# Designing a minibinder for a fungal hemerythrin-like protein

A tryptophan, the bulkiest of side chains, sits among leucines and phenylalanines on a helical face of our target, a hemerythrin-like domain-containing protein from Dothideomycetes. Facing it is an 84-residue minibinder. Every structure and binding effect here is a model's prediction, not a measurement.

Target: MSLQQFLPFGLDFCKHLERHHGLEERVIFPFLARKMPAFRKELELLTQHKQIHAGLHSLQEYLQETEQGARDFRMQEMKEIMDSFGTVLWEHLKDEVEQLGAENMRKYWALEEMRQIPMYDTEIKVQLP

Starting binder: EEEEEEEEEYDEKLEKYYKKVKKLLKKAMKLWAKFFNKGASPLLDEAEETLEEVKEFNEPYFYPFISVLDQIIAFLFFLLVFNQ

The predicted pose of the binder on its target:
Amino acid sequence: MSLQQFLPFGLDFCKHLERHHGLEERVIFPFLARKMPAFRKELELLTQHKQIHAGLHSLQEYLQETEQGARDFRMQEMKEIMDSFGTVLWEHLKDEVEQLGAENMRKYWALEEMRQIPMYDTEIKVQLP
Amino acid sequence: EEEEEEEEEYDEKLEKYYKKVKKLLKKAMKLWAKFFNKGASPLLDEAEETLEEVKEFNEPYFYPFISVLDQIIAFLFFLLVFNQ
Repeated sequence: MSLQQFLPFGLDFCKHLERHHGLEERVIFPFLARKMPAFRKELELLTQHKQIHAGLHSLQEYLQETEQGARDFRMQEMKEIMDSFGTVLWEHLKDEVEQLGAENMRKYWALEEMRQIPMYDTEIKVQLP
Repeated sequence: EEEEEEEEEYDEKLEKYYKKVKKLLKKAMKLWAKFFNKGASPLLDEAEETLEEVKEFNEPYFYPFISVLDQIIAFLFFLLVFNQ
């Protein structure tokens, strides 16, 4: 796989994650935070988003500088950036999903209320060359 | 009242996809740490199949699971392209 073929997919990955986190912050988390403390602004999930955003920004800059010819690509450098936020990213997703199990949701929401979760566009596709 | 029956149907579907997504997250986390594509292709297939099932159910309650699945899929595409 050439660098030219690989770099757009890495940038798309960063873009996809940023888009989803933005939607969570604007739409999903505010709805859930009405009753669920875990989704409030000053709590762990939003702190994790800040850390992940910083890591994705670093990764995006690295890949953009490589694409522009401003630096040489080194696999180990990219991996170090990814490792710097990877644990937070995957723990964030795990913590988010843990809050959404039936047992926990039933503490806060009636079925009719759960049907009011705002719809958002998930038509984001990454294509292989 | 039918409300109680509907909640049981939601709980069964929720628990099914809750377990599937948790399993996919564990596997994706391991692949991220290794950044090596062994096992990535069958995991991507599983994640995409799960996403389609959740979308077919078409209930707003599952929208956060769709978001998580999309993020897993985006990573797996990146990993597969990088290692090819």

That tryptophan is the target's Trp90. Mutations are always in the binder, and the residues they touch belong to the target. Each trial is compared with the current lead, initially the starting binder, and its mutations are kept only if it takes over.

1. Q: Would a Tyr18Gln, Lys22Gln, Leu79Ile variant lose its grip on the target? A: No, its predicted grip tightens, and it becomes the current lead. Tyr18 lies against the target's Val97, Glu98 and Gly101, whereas Gln18 hydrogen-bonds to the backbone of Val97 and Glu98. Position 22 trades a salt bridge with Glu98 for contact with Val97, and 79 stays outside the interface. Glutamine's amide may suit this accessible backbone, though no mutation is tested alone.

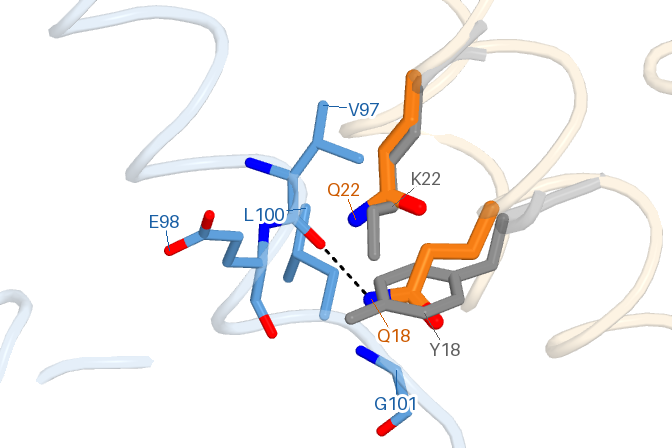
Tyr18Gln and Lys22Gln near Val97, Glu98 and Gly101, with old side chains gray, new ones orange and target residues blue. Dashes in these pictures mark polar contacts in a single prediction; the discussion ignores those that don't recur across predictions.

2. Q: Is Gln18Val, Leu25Phe, Phe75Trp a stronger binder, a weaker one or unchanged? A: Much weaker, by prediction. Val18 cannot make glutamine's hydrogen bonds, and Phe25 leaves Val97 for Lys94. Trp75 spreads onto the target's Phe85 and Gly86, while the binder's Trp32 loses both, along with Phe13. The two tryptophans may be competing for one pocket.

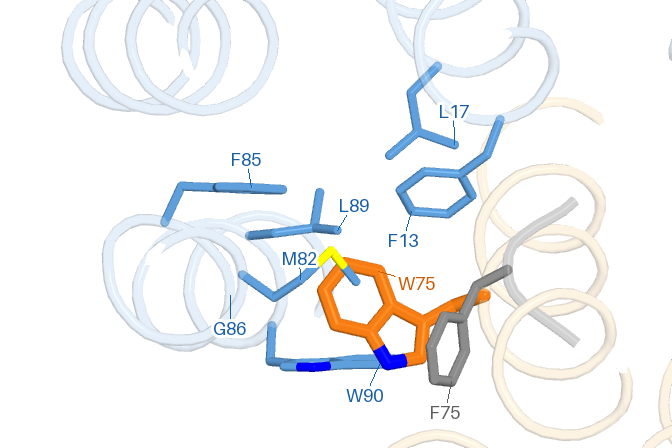
Phe75Trp among Phe13, Phe85, Gly86 and Trp90.

3. Q: Should we expect Tyr61Gln, Val81Ile, Phe82Met to keep, gain or lose binding? A: It likely keeps it. Gln61 retains Met114 but not Leu111, Ile81 lets go of Phe6, and Met82 holds phenylalanine's partners except Phe73. Both swaps near the binder's tail remain hydrophobic, which may be enough.

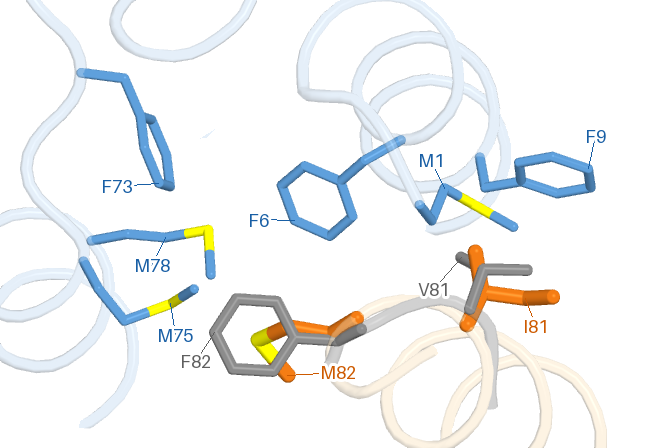
Phe82Met and Val81Ile beside Met1, Phe6, Phe9 and Met78.

4. Q: Assume Tyr63Trp, Ser67Trp and Gln71Asn are introduced. Is binding predicted to drop? A: Yes, it is predicted to drop. Trp67 touches more surface but gives up serine's hydrogen bonds to His20, Glu24 and Tyr120. The shorter Asn71 bonds to His20 instead of His21, and Trp63 keeps only Met119. Bulk seems a poor substitute for these polar contacts.

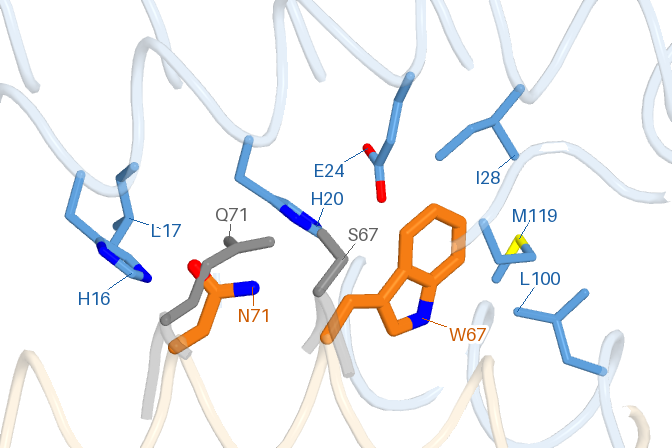
Ser67Trp and Gln71Asn around His20, Glu24 and Leu100.

5. Q: Would Asp11Ser, Leu25Val and Tyr63Glu loosen the grip? A: No, the modelled grip stays about the same. Ser11 swaps contact with Ala102 for a hydrogen bond to Arg106, and Glu63 bonds to the backbone of Tyr120. These may offset Val25's retreat from Trp90, Leu93 and Val97.

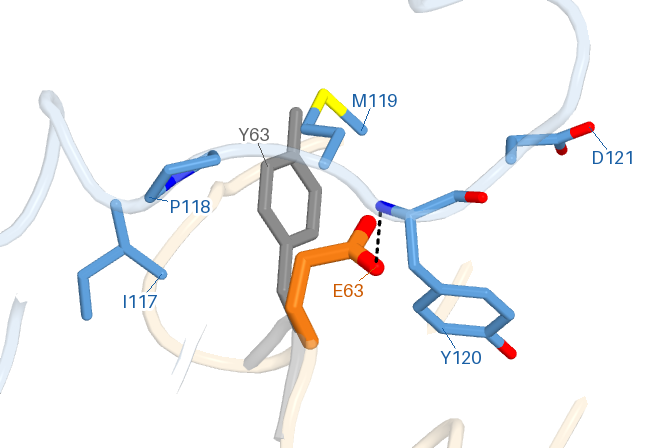
Tyr63Glu alongside the target's Ile117 to Asp121.

6. Q: Where does Asp11Leu, Met29Lys, Pro64Asn belong: stronger, weaker or unchanged? A: It is a stronger predicted binder and becomes the current lead. Leu11 keeps Ala102 and adds Arg106, while Lys29 rests on Trp90 as methionine does. Asn64 retains Leu100 and donates a hydrogen bond to Glu96, which proline cannot do. Both the added nonpolar contact and the new bond could contribute.

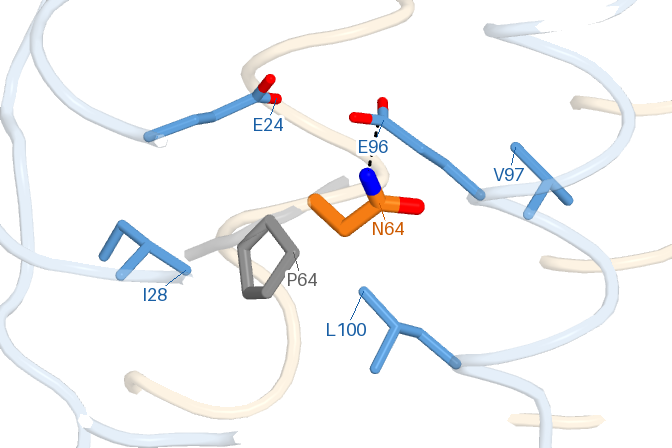
Pro64Asn next to Glu96 and Leu100.

7. Q: Is Tyr10Phe, Glu59Asp, Phe77Ile expected to keep, gain or lose binding? A: It should keep it. Phe10 adds Met105 to its contact with Leu111, suggesting the hydroxyl is dispensable. The shorter Asp59 loses the salt bridge to Arg115, and Ile77 releases Val126 and Leu128, with little net effect.

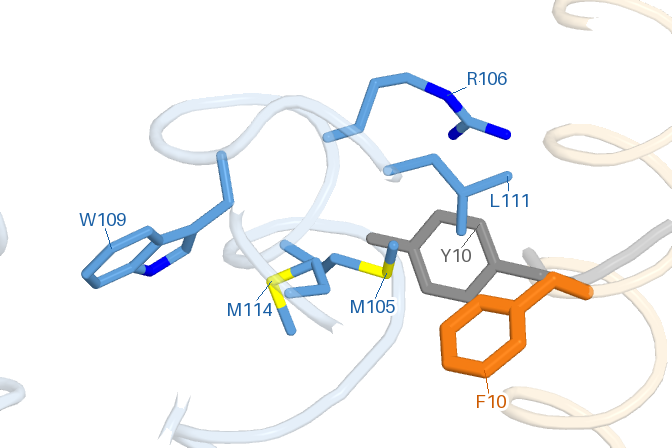
Tyr10Phe near Met105 and Leu111.

8. Q: With Tyr10Phe, Tyr61Trp and Phe65Trp, does predicted binding fall? A: No, it stays roughly level. Phe10 adds Met114 and Trp61 bonds to the backbone of Leu100. Phe65 only grazes Val97 and Leu100, whereas Trp65 settles against them and bonds to Glu96. But the binder repositions and loses backbone hydrogen bonds from its first helix, perhaps cancelling the gains.

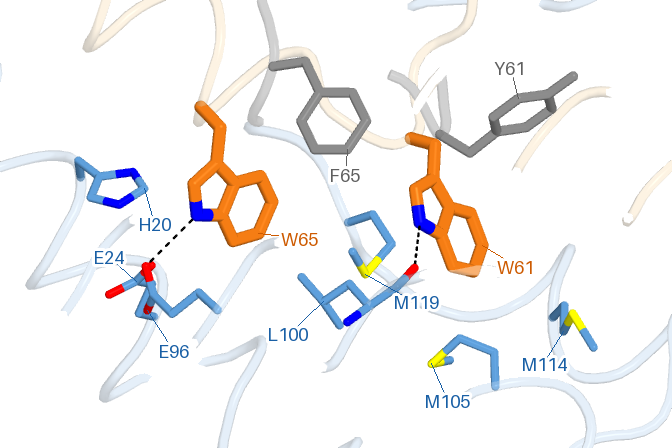
Phe65Trp and Tyr61Trp near Glu96, Leu100 and Met114, with the old binder overlaid on the new pose.

9. Q: Would a Leu14Met, Leu25Phe, Pro60Asn variant lose grip? A: Yes, its predicted grip loosens. Met14 keeps leucine's partners, but Phe25 again trades Val97 for Lys94. Asn60 only brushes Arg115, where proline nestles against Arg115, Ile117 and Met119. Either loss of nonpolar fit could be responsible.

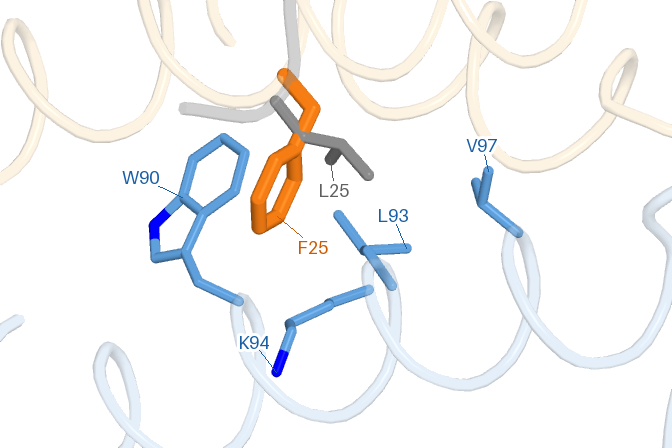
Leu25Phe beside Trp90, Leu93, Lys94 and Val97.

10. Q: Is Glu6Phe, Phe35Trp, Tyr61Leu stronger, weaker or no different? A: Weaker, the prediction says. Phe6 in the binder cannot form glutamate's salt bridge with Arg115, and Leu61 moves from Leu111 and Met114 to Leu100, Met105 and Ile117. Trp35 gains no partners. As the binder shifts, its Glu59 also disengages, so losing both bridges to Arg115 may matter.

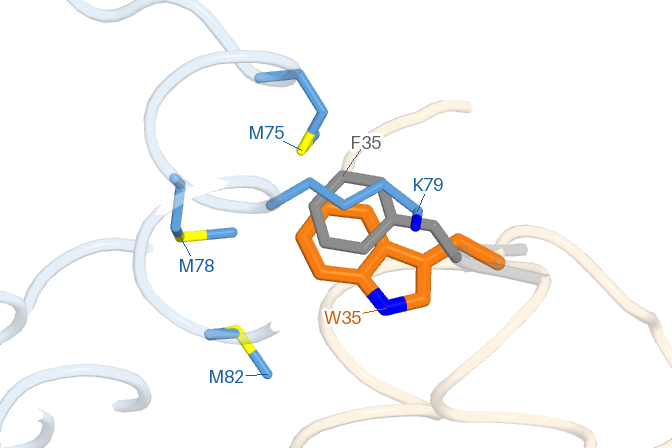
Phe35Trp against Met75, Met78, Lys79 and Met82.

11. Q: What is expected of Leu11Ile, Leu44Tyr, Ser67Trp: binding kept, gained or lost? A: Likely lost in part. Ile11 drops Ala102, and Tyr44 only skims the target's tail. Trp67 again sacrifices the hydrogen bond to His20, and the repositioned binder loses the one from Asn64 to Glu96. As in trial 4, position 67 may be too cramped for tryptophan.

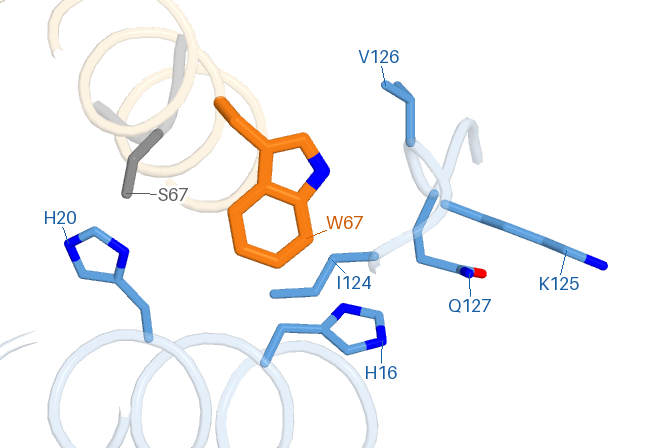
Ser67Trp near His20 and Ile124, with the old binder overlaid on the new pose.

12. Q: Suppose we make Glu6Ser, Leu25Ile and Leu80Phe. Does predicted binding drop? A: No, it holds about level. Ile25 preserves leucine's hydrophobic contacts, and position 80 stays off the target. Ser6 loses Leu111 and Arg115, but the binder moves and its Glu5 takes over the salt bridge, possibly compensating.

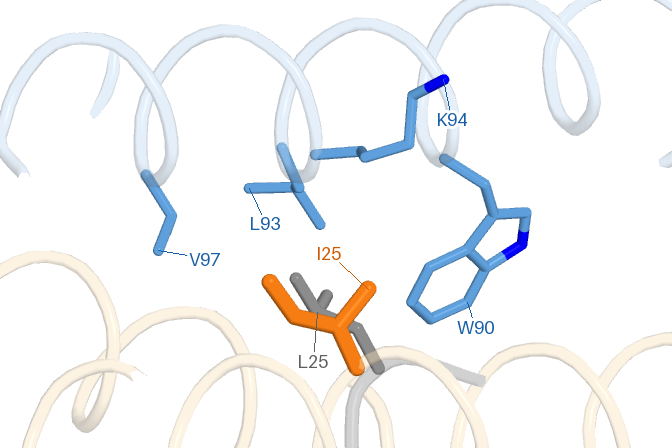
Leu25Ile facing Trp90, Leu93 and Val97.

13. Q: Would Gln18Ser, Trp32Leu and Glu59Val cost the binder its grip? A: Yes, the computed grip loosens sharply. Trp32 fills a pocket formed by the target's Phe13, Met82, Phe85, Gly86, Leu89 and Trp90, while Leu32 reaches only Trp90. Ser18 loses the backbone hydrogen bonds, Val59 loses the salt bridge, and the binder shifts. The underfilled pocket is a plausible main cause, though not an isolated one.

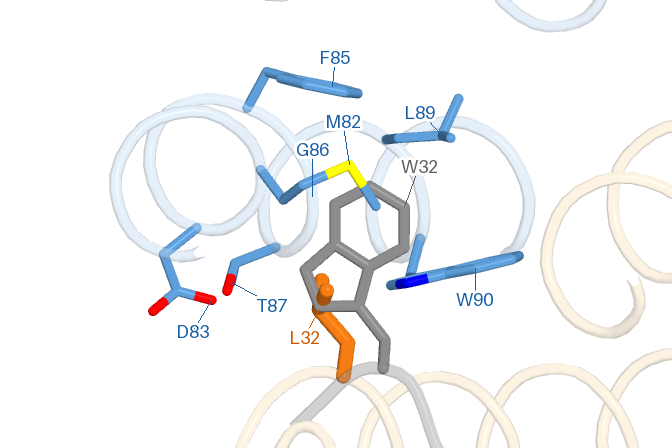
Trp32Leu by Met82, Phe85, Gly86, Leu89 and Trp90.

14. Q: Does Lys29Phe, Val81Met, Gln84Arg sort as stronger, weaker or unchanged? A: Essentially unchanged in the model. Phe29 adds Thr87 while staying on Trp90, Met81 keeps valine's partners, and Arg84 leaves Met1. Positions 29 and 81 appear to accept varied shapes.

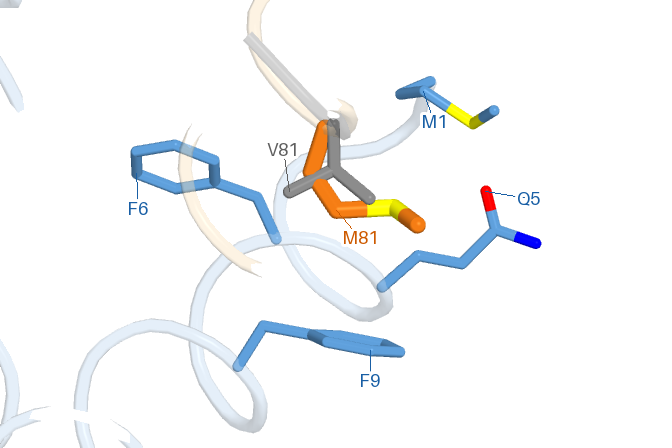
Val81Met beside Met1, Phe6 and Phe9.

15. Q: Should Phe35Met, Phe78Ile, Val81Lys keep, gain or lose binding? A: It is expected to keep it. Met35 leaves the target, Ile78 loses Gly10, Phe13, Met78 and Met82, and Lys81 only grazes Met1. The binder shifts and its Phe36 picks up Met75 and Met78, but that hardly explains such tolerance.

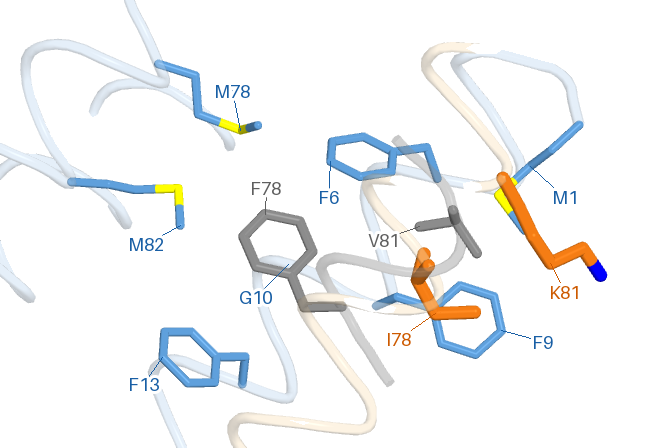
Phe78Ile and Val81Lys near Met1, Phe6, Phe9 and Phe13.

16. Q: Given Tyr10Phe, Phe35Lys and Asp70Glu, is binding predicted to decline? A: No, it is predicted to stay about level. Lys35 abandons a patch of methionines and sits near the like-charged Lys79, while Glu70 leaves His20 and Ile124. Phe10 again adds Met105, and the binder's Trp32 gains a hydrogen bond to Asp83, which may balance the losses.

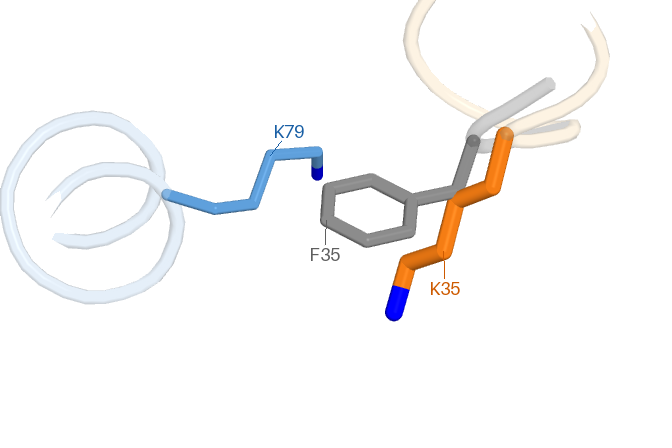
Phe35Lys near Lys79, with the old binder overlaid on the new pose.

17. Q: Would the grip slip with Asp70Glu, Phe78Arg and Phe82Tyr? A: No, the predicted grip is much the same. Glu70 again disengages, and Arg78 retains only Phe6 and Phe9. In the shifted complex, Tyr82 spreads across the target's N-terminus, Phe73 and Met75, perhaps making up for the missing ring at 78.

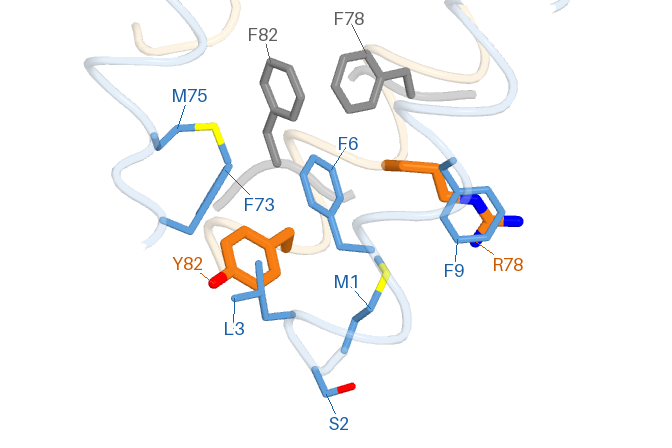
Phe82Tyr and Phe78Arg near Met1, Phe6, Phe9 and Phe73.

18. Q: Stronger, weaker or unchanged: which describes Glu6Gln, Val21Ala, Phe35Gly? A: Weaker, as modelled. Neutral Gln6 loses the salt bridge to Arg115, little Ala21 scarcely reaches Val97, and Gly35 vacates the methionine patch. Earlier variants tolerate lost contacts at 6 and 35, so Ala21, glycine's flexibility or the combined losses may be the cause.

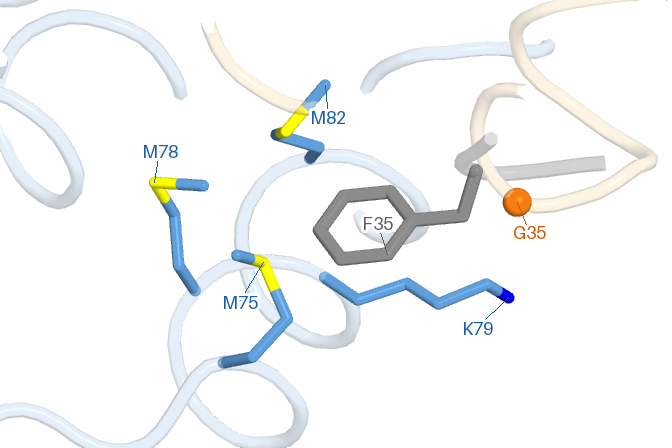
Phe35Gly opposite Met75, Met78, Lys79 and Met82.

19. Q: Is binding expected to hold, rise or fall with Val81Ile, Asn83Asp, Gln84Ile? A: It is likely to fall steeply. Ile81 keeps Met1 but loses Phe6 and Phe9, Asp83 loses a faint contact with Met75, and Ile84 leaves Met1. The binder shifts, breaking its distant Glu59 salt bridge. Val81Ile is tolerated in trial 3, hinting at the other two mutations, but the contacts do not explain so large a drop.

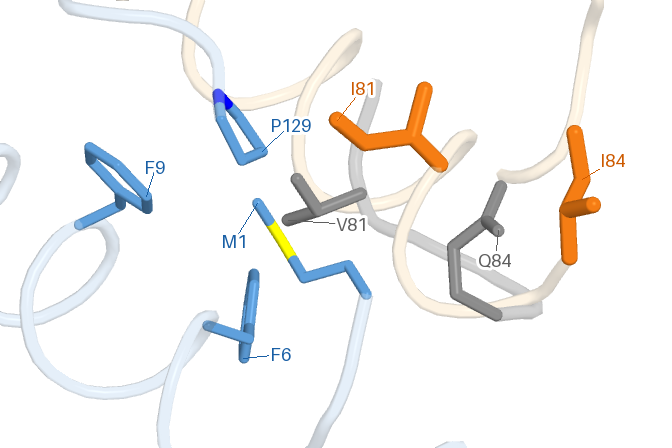
Val81Ile and Gln84Ile near Met1, Phe6 and Phe9.

The best design overall comes from trial 6 and carries Asp11Leu, Tyr18Gln, Lys22Gln, Met29Lys, Pro64Asn and Leu79Ile. It is predicted to bind better than the start, with a confidently modelled interface.

Final binder: EEEEEEEEEYLEKLEKYQKKVQKLLKKAKKLWAKFFNKGASPLLDEAEETLEEVKEFNEPYFYNFISVLDQIIAFLFFILVFNQ

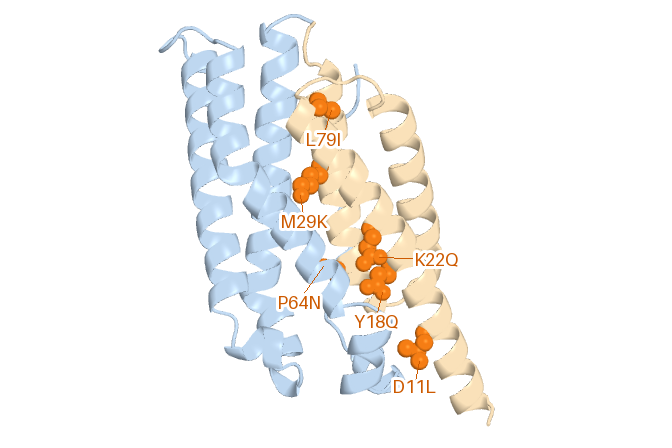
The final complex, with the target pale blue, the binder pale orange and side chains that differ from the start as orange spheres.

What does this target want? With mutations made in groups, single-position lessons remain inferences. The predictions favor a hydrophobic center around the target's Trp90 and Phe13: the binder's Trp32 filling the pocket, Phe75 beside it, and an aliphatic side chain at 25. They also favor Leu11 against the target's Ala102 and Arg106, Val21 against Val97, and Pro60 against Ile117.

Around that center, they favor modestly sized hydrogen-bonding residues: the binder's Gln18 for the backbone near Val97, Asn64 for Glu96, Ser67 for His20 and Gln71 for His21, plus an acidic partner for Arg115. Binder positions 10, 29, 78 and 81 look more forgiving. The predictions argue against shrinking Trp32, putting phenylalanine at 25 or tryptophan at 67 or 75, and changing the tail to Asp83 and Ile84 together.